Designing a minibinder against an actinomycete ribonuclease P protein

The starting design is a 65-residue, three-helix minibinder that lays its first helix across the protein component of ribonuclease P from Actinomycetes. Every structure and outcome described here reflects how a prediction model sees the interface, and none was measured in a laboratory.

Target sequence: MLPAERRLRRSDEFQLVIRKGVRSGRTNIVVHMARAAGEMPARAGLVVSKSVGNAVERNLVKRRIRNILRPLLAASPPGRIVVVRALPGCARVSFEELAGQVESAFEQSCRRLVSRETKAGSVVEPC

Starting design: DNFFSEEEEEELMIIMALMFENYLESGNKDPAEFIASAYKAVKKMYPDISPEDIIFLFEKFLDYA

In silico complex, binder last:
Amino acid sequence: MLPAERRLRRSDEFQLVIRKGVRSGRTNIVVHMARAAGEMPARAGLVVSKSVGNAVERNLVKRRIRNILRPLLAASPPGRIVVVRALPGCARVSFEELAGQVESAFEQSCRRLVSRETKAGSVVEPC
Amino acid sequence: DNFFSEEEEEELMIIMALMFENYLESGNKDPAEFIASAYKAVKKMYPDISPEDIIFLFEKFLDYA
């Protein structure tokens, strides 16, 4: 279980990250990411539907993804909100393969979000 | 002929799944509370949604989650 302060809970933030966020997909997961208003610690939510497997398999996947996310959220700036969606086959890959996919998609999403924010009017300061 | 595009349906399923996880983690066992929260969110996003399309979304969500 993620610590309470790391859990995405607000309905308006669900809408923000899913509808307006950047997304990056891998074979067995999709990462959605956005920046919420305010300075709350980085937070995440998970989606593991019936397409992933039975209750035992879904709980395993949730536990693995939470463990992978914990250090990534700790290293994230305030205001970052993240959703990880598990795709079919997610319960059948190794922990190492799942971690590689989540970390890779997370990093790509960070780059896409920064790029979008830069194009939206960030001032580029000369060195 | 669906009221929602496939992309819109997927987004709504994801949003409802996130709300459902919060409901489960809250320890509240009243399913009407989840239903009311999800309905409120959908109506805010789609104020003119028909009762038939709302029912369709909830039926699809039961299969999804």

At the center, binder L18 rests against target F14 and I18 on a helix and target G45, V47 and V83 on the neighboring strands. Binder E11, I14, I15, A17 and M19 extend this packing, helped by M45 from helix 2. Salt bridges flank the patch, joining binder E10 to target R85 and binder E21 to target K62 and R66. Farther along, binder N22 hydrogen bonds to the backbone of target R9, and binder E25 touches target M1. At the binder's C-terminus, Y64 lies against target V47 and S49, while binder L62, Y64 and A65 hydrogen bond through their backbones to target K50. Each mutant is built on and compared with the incumbent, the best design so far.

The first mutant pairs I14L in helix 1 with A65V at the C-terminus, and is predicted to be harmless. Leucine keeps isoleucine's contacts with target I18 and R85 and also reaches target V47. Binder residue 65 holds target K50 through its backbone, which valine can do as well as alanine. With no clear gain, the starting design stays.

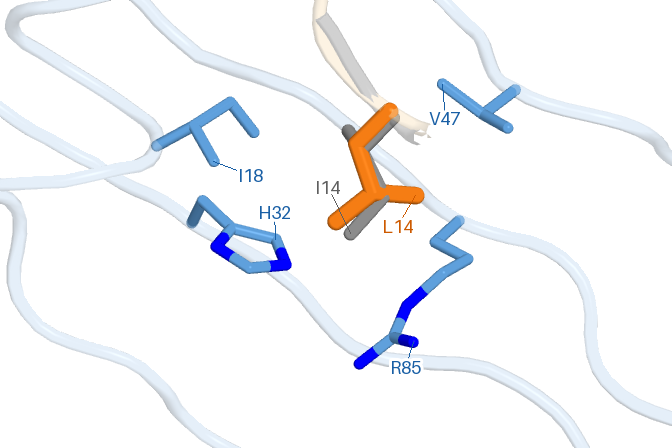
Binder edit I14L beside target I18, H32, V47 and R85, with the old side chain in gray, the new one in orange and target residues in blue. The close-ups each come from a single predicted structure, whose polar contacts are dashed; the text counts only contacts that most of the models share.

Combining E10W and I14S in helix 1 with L62M and D63K in helix 3 makes the design far less likely to bind, by the model. Tryptophan lies against target R23, H32 and R85 but gives up the salt bridge. Serine hydrogen bonds to target R85, yet offers target I18 much less nonpolar surface. Positions 62 and 63 behave as before, although binder Y64 loses its packing and binder A65 its hydrogen bond. New salt bridges from binder E7 and E11 to target R23 evidently do not compensate, and no single edit can be blamed.

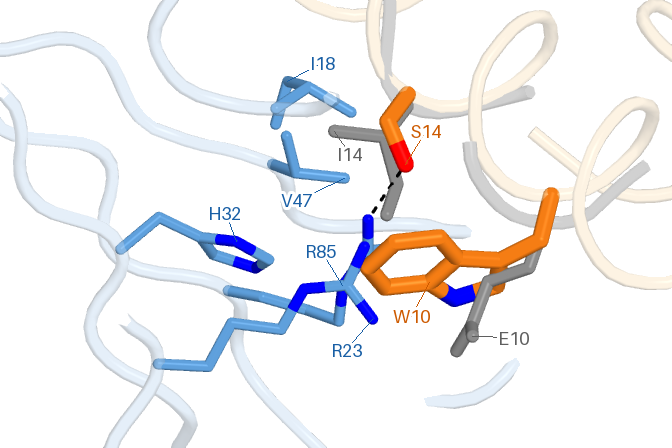
Edits I14S and E10W with target I18, R23, H32, V47 and R85.

F4L in the N-terminal loop and A17S in helix 1 together leave the design about as likely to bind, by the model. Neither residue at position 4 stays in touch with the target. Serine meets target V47 as alanine does, probably because it is nearly as small. Neither edit is kept.

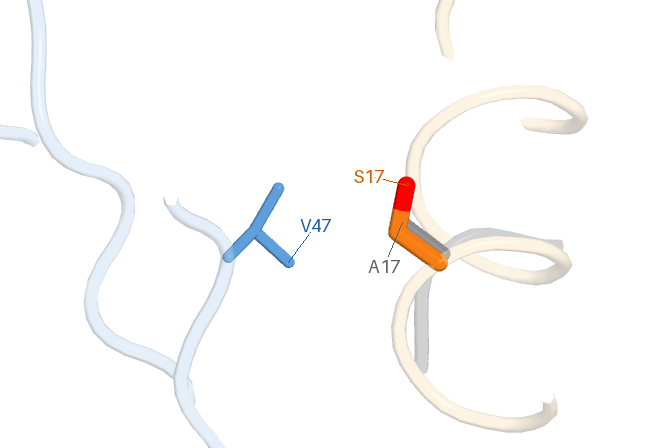
Edit A17S next to target V47.

I14L returns with D63E in helix 3, and the pair is predicted to be harmless. Leucine again adds a contact with target V47 without an evident benefit. Binder position 63 only grazes target K50 with either acid, so the longer side chain seems to find nothing new. The incumbent is unchanged.

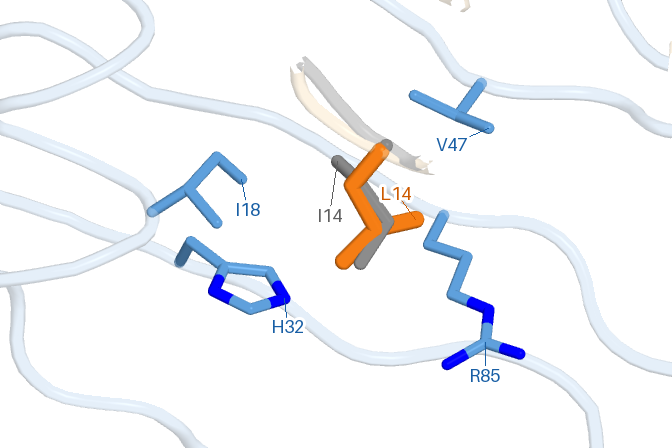
Edit I14L among target I18, H32, V47 and R85.

A mutant carrying E11H, I15K, E21M and N22Q, all in helix 1, is predicted to be very harmful. The model cannot place it reliably, so any explanation rests on the old contacts. Binder I15 lies against target F14, Q15, I18 and R19, where lysine would bring positive charge to a partly nonpolar site beside an arginine. Methionine at 21 cannot form the salt bridges to target K62 and R66. The other edits also alter contact residues, and their shares cannot be separated.

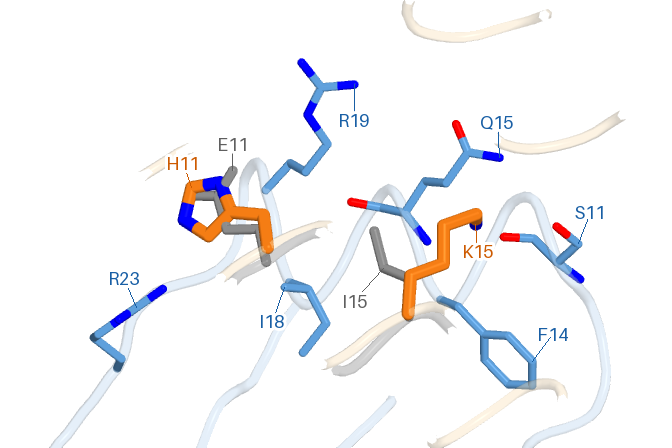
Edits I15K and E11H laid onto the incumbent's pose, with target S11, F14, Q15, I18, R19 and R23.

With E11I and A17S, both in helix 1, the design is much less likely to bind, by the model, and has no dependable placement. Since A17S is tolerated alongside F4L, suspicion falls on E11I. Binder E11 lies against target I18 and R19, and a flexible side chain with a polar tip may suit that basic edge better than a branched, wholly nonpolar one.

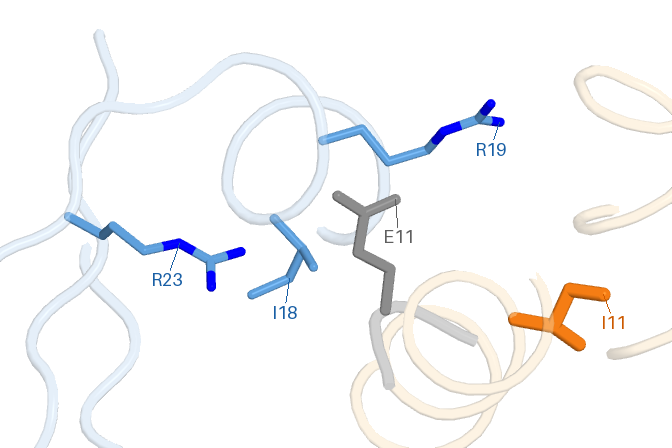
Edit E11I overlaid on the incumbent's pose, near target I18, R19 and R23.

M13L in helix 1 and V in place of a loop isoleucine, I49V, are together predicted to be helpful. Neither position makes a lasting contact with the target before or after, so the contacts do not explain the gain. A change in the binder's own packing is one possibility. Both edits are carried forward in the new incumbent.

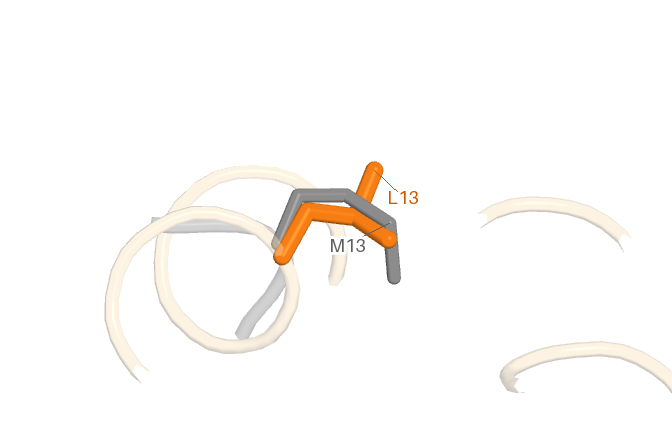
Edit M13L, with no target residue near enough to be drawn.

Adding E11Q, I14L, K44S and Y64F, spread over all three helices, makes the design more likely to bind, by the model. Glutamine lies against target I18 and R19, whereas the incumbent's glutamate reaches only I18. It keeps the length and polar tip, which suggests that position 11 does not need a charge. Binder L14 adds target V47, and binder S44 just brushes target Q15. Phenylalanine at 64 preserves the packing with target V47 and S49 and the backbone bond to target K50, so tyrosine's hydroxyl looks dispensable. The credit belongs to the group, and all four edits are kept. In this new incumbent, binder E10 pairs with target R23 as well as R85, and binder E25 with target R7.

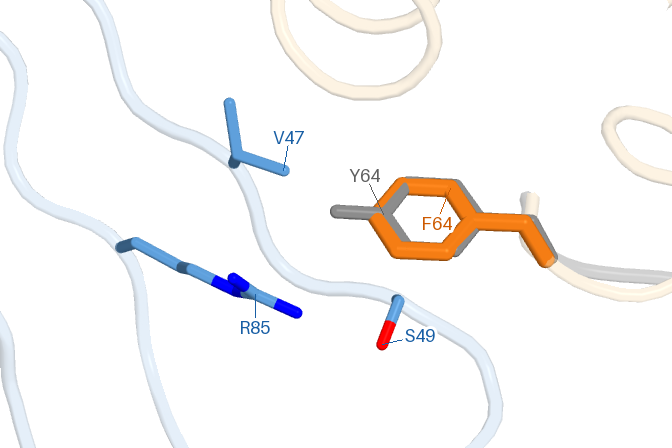
Edit Y64F with target V47, S49 and R85.

The helix 1 edits E10A, I15V, L18R and E25P are predicted to be severely harmful as a set. No trustworthy pose emerges, but the old contacts suggest several causes. Arginine at 18 would push a charge among target F14, I18, V47 and V83, while valine trims the neighboring packing at 15. Alanine and proline remove the acids that pair with target R23, R85 and R7, and proline may also disrupt the helix.

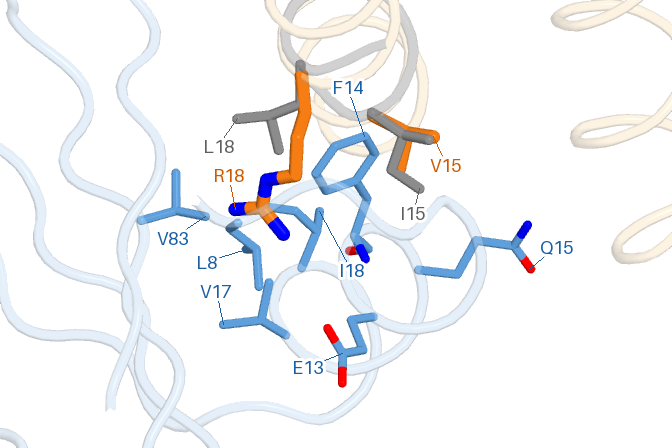
Edits L18R and I15V placed on the incumbent's pose, with target L8, E13, F14, Q15, V17, I18 and V83.

E9Q in helix 1 with A41V in helix 2 is neither more nor less likely to bind, by the model. Binder position 9 has no regular partner on the target in either form. The larger valine settles against target Q15, but binder I15 loses target R19 and binder E21 loses its bridge to target R66. These changes may offset one another, and the incumbent stands.

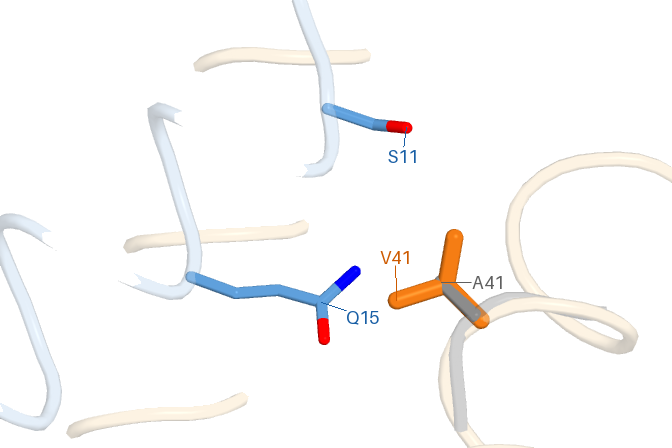
Edit A41V beside target S11 and Q15.

Putting tryptophan at two central positions of helix 1, I15W and L18W, leaves the design far less likely to bind, by the model. Binder W18 abandons target G45, V47 and V83 and lies instead along target L8 through S11 and F14. Both tryptophans lose target I18, and binder A17, M19 and N22 lose contacts too. New hydrogen bonds, including those to target S11 and the backbone of target L8, do not rescue it. The rings together appear too bulky for the helix to seat against the strands.

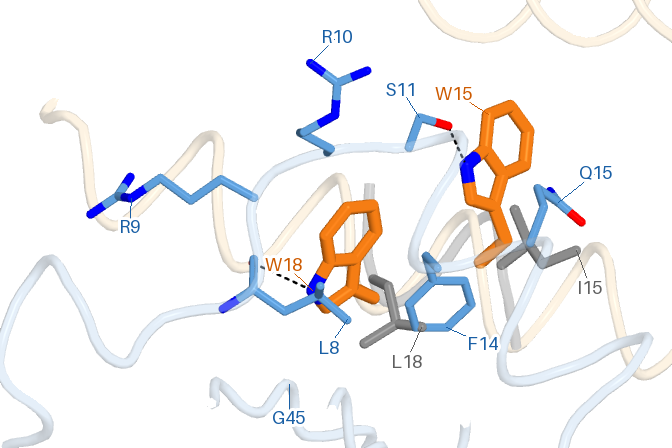
Edits L18W and I15W with target L8, R9, R10, S11, F14, Q15 and G45.

F20L in helix 1 and A65V at the C-terminus are predicted to be harmless. Binder position 20 makes no sustained contact either way, and valine retains the backbone hydrogen bond to target K50. Neither side chain seems important to the interface, and neither edit is adopted.

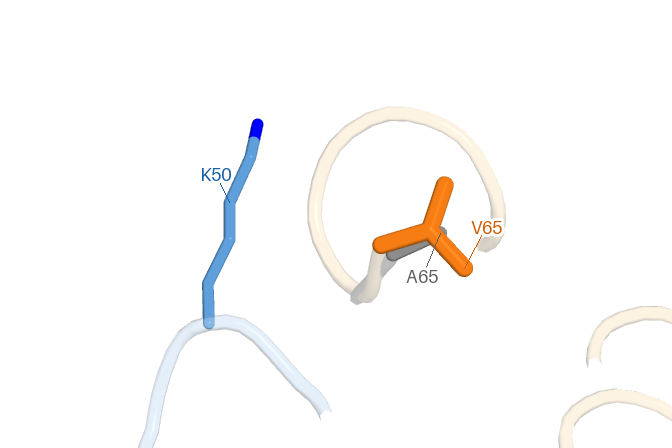
Edit A65V next to target K50.

A mutant with A17H, Y23F, A41V and L62K is about as likely to bind as the incumbent, by the model. Histidine still meets target V47, so position 17 apparently has room for more than a methyl group. Binder position 23 remains outside the interface, V41 again rests on target Q15, and binder K62 keeps the backbone bond to target K50. Binder M19 gains target S11, while binder E21 loses target R66. The edits are not retained.

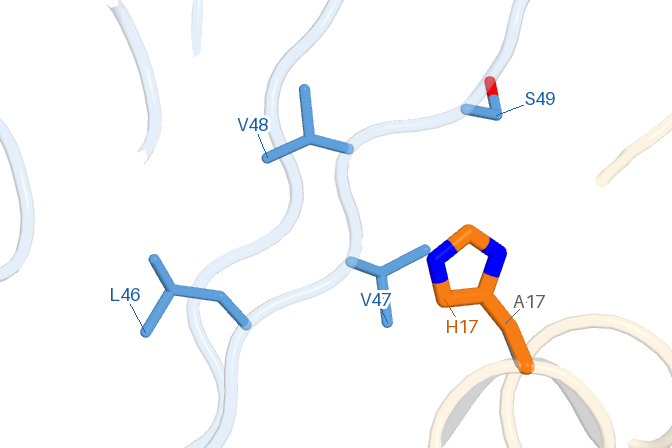
Edit A17H alongside target L46, V47, V48 and S49.

Bringing A17S and A65V together is predicted to be harmless. Serine keeps the contact with target V47, while the terminal valine now only skims target K50 and binder E21 lets go of target R66. Those two interactions seem to be expendable, and the incumbent remains.

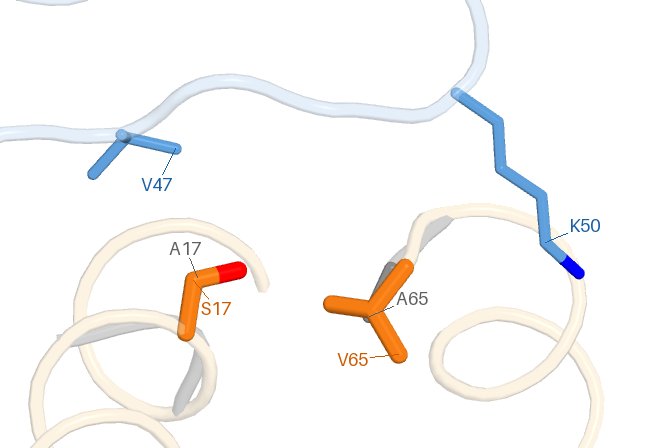
Edits A17S and A65V with target V47 and K50.

Exchanging acids, with E25D in helix 1 and D63E in helix 3, makes little difference to how likely the design is to bind, by the model. Aspartate loses the salt bridge to target R7, probably because it is shorter, and the bridge from binder E21 to target R66 also goes. Position 63 still hardly reaches target K50. The pairing with target R7 appears to add little, and the edits are set aside.

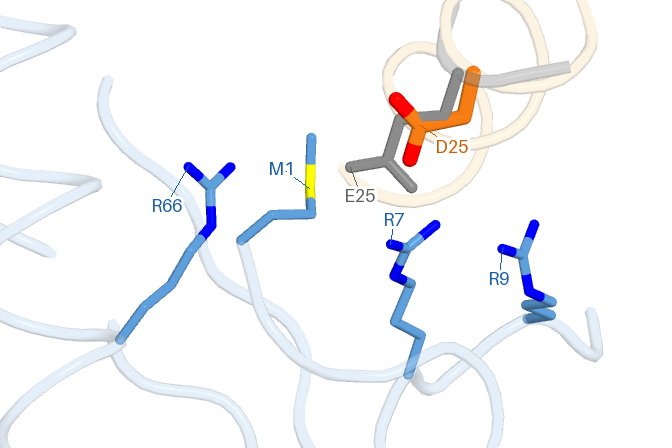
Edit E25D with target M1, R7, R9 and R66.

I15V, L18F and E21N in helix 1, joined by F64G in helix 3, are predicted to be strongly harmful. The model finds no convincing placement. Judging from the old contacts, phenylalanine may crowd the site that leucine fills, and valine offers less surface to the target's helix. Asparagine lacks the charge to pair with target K62 and R66, and glycine removes the ring that covers target V47 and S49. Any of these could contribute.

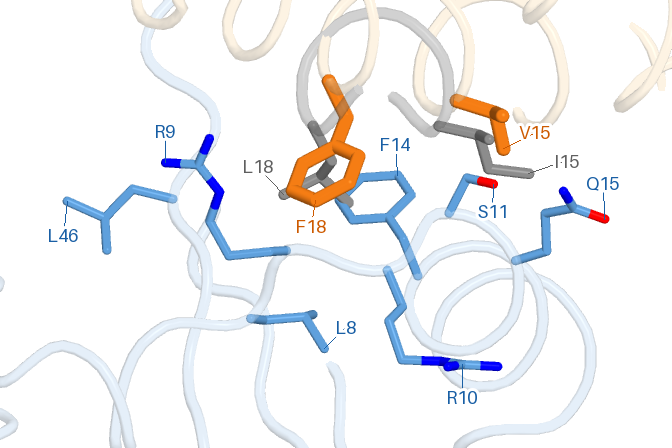
Edits L18F and I15V with target L8, R9, R10, S11, F14, Q15 and L46.

The best design overall carries E11Q, M13L, I14L, K44S, I49V and Y64F. By the model, it is more likely to bind than the start, and its interface is predicted with confidence.

Final design: DNFFSEEEEEQLLLIMALMFENYLESGNKDPAEFIASAYKAVKSMYPDVSPEDIIFLFEKFLDFA

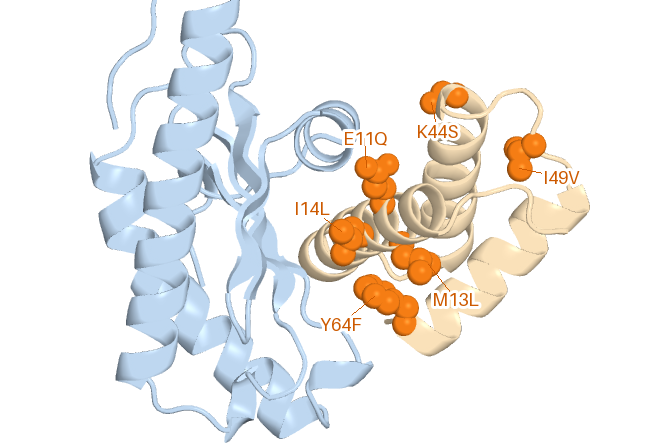
The whole final complex, with the target in pale blue, the binder in pale orange and side chains that differ from the start as orange spheres.

For this target, the predictions favor a helix with medium-sized aliphatic side chains at its center: leucine at binder position 18, isoleucine at 15 and either at 14, covering target F14, I18, V47 and V83. They favor glutamates on either side, at binder 10 for target R23 and R85 and at binder 21 for target K62, and an aromatic ring at binder 64 beside a backbone that can hydrogen bond to target K50. Most of these preferences are inferred from combined edits. Binder position 11 does well with glutamate or glutamine, and 17 accepts alanine, serine or histidine, while 25, 41, 62, 63 and 65 allow some variation. The predictions argue against isoleucine at 11, bulky rings or positive charges at 15 and 18, and combinations that remove the flanking glutamates or sharply shrink the side chains at 14 or 64.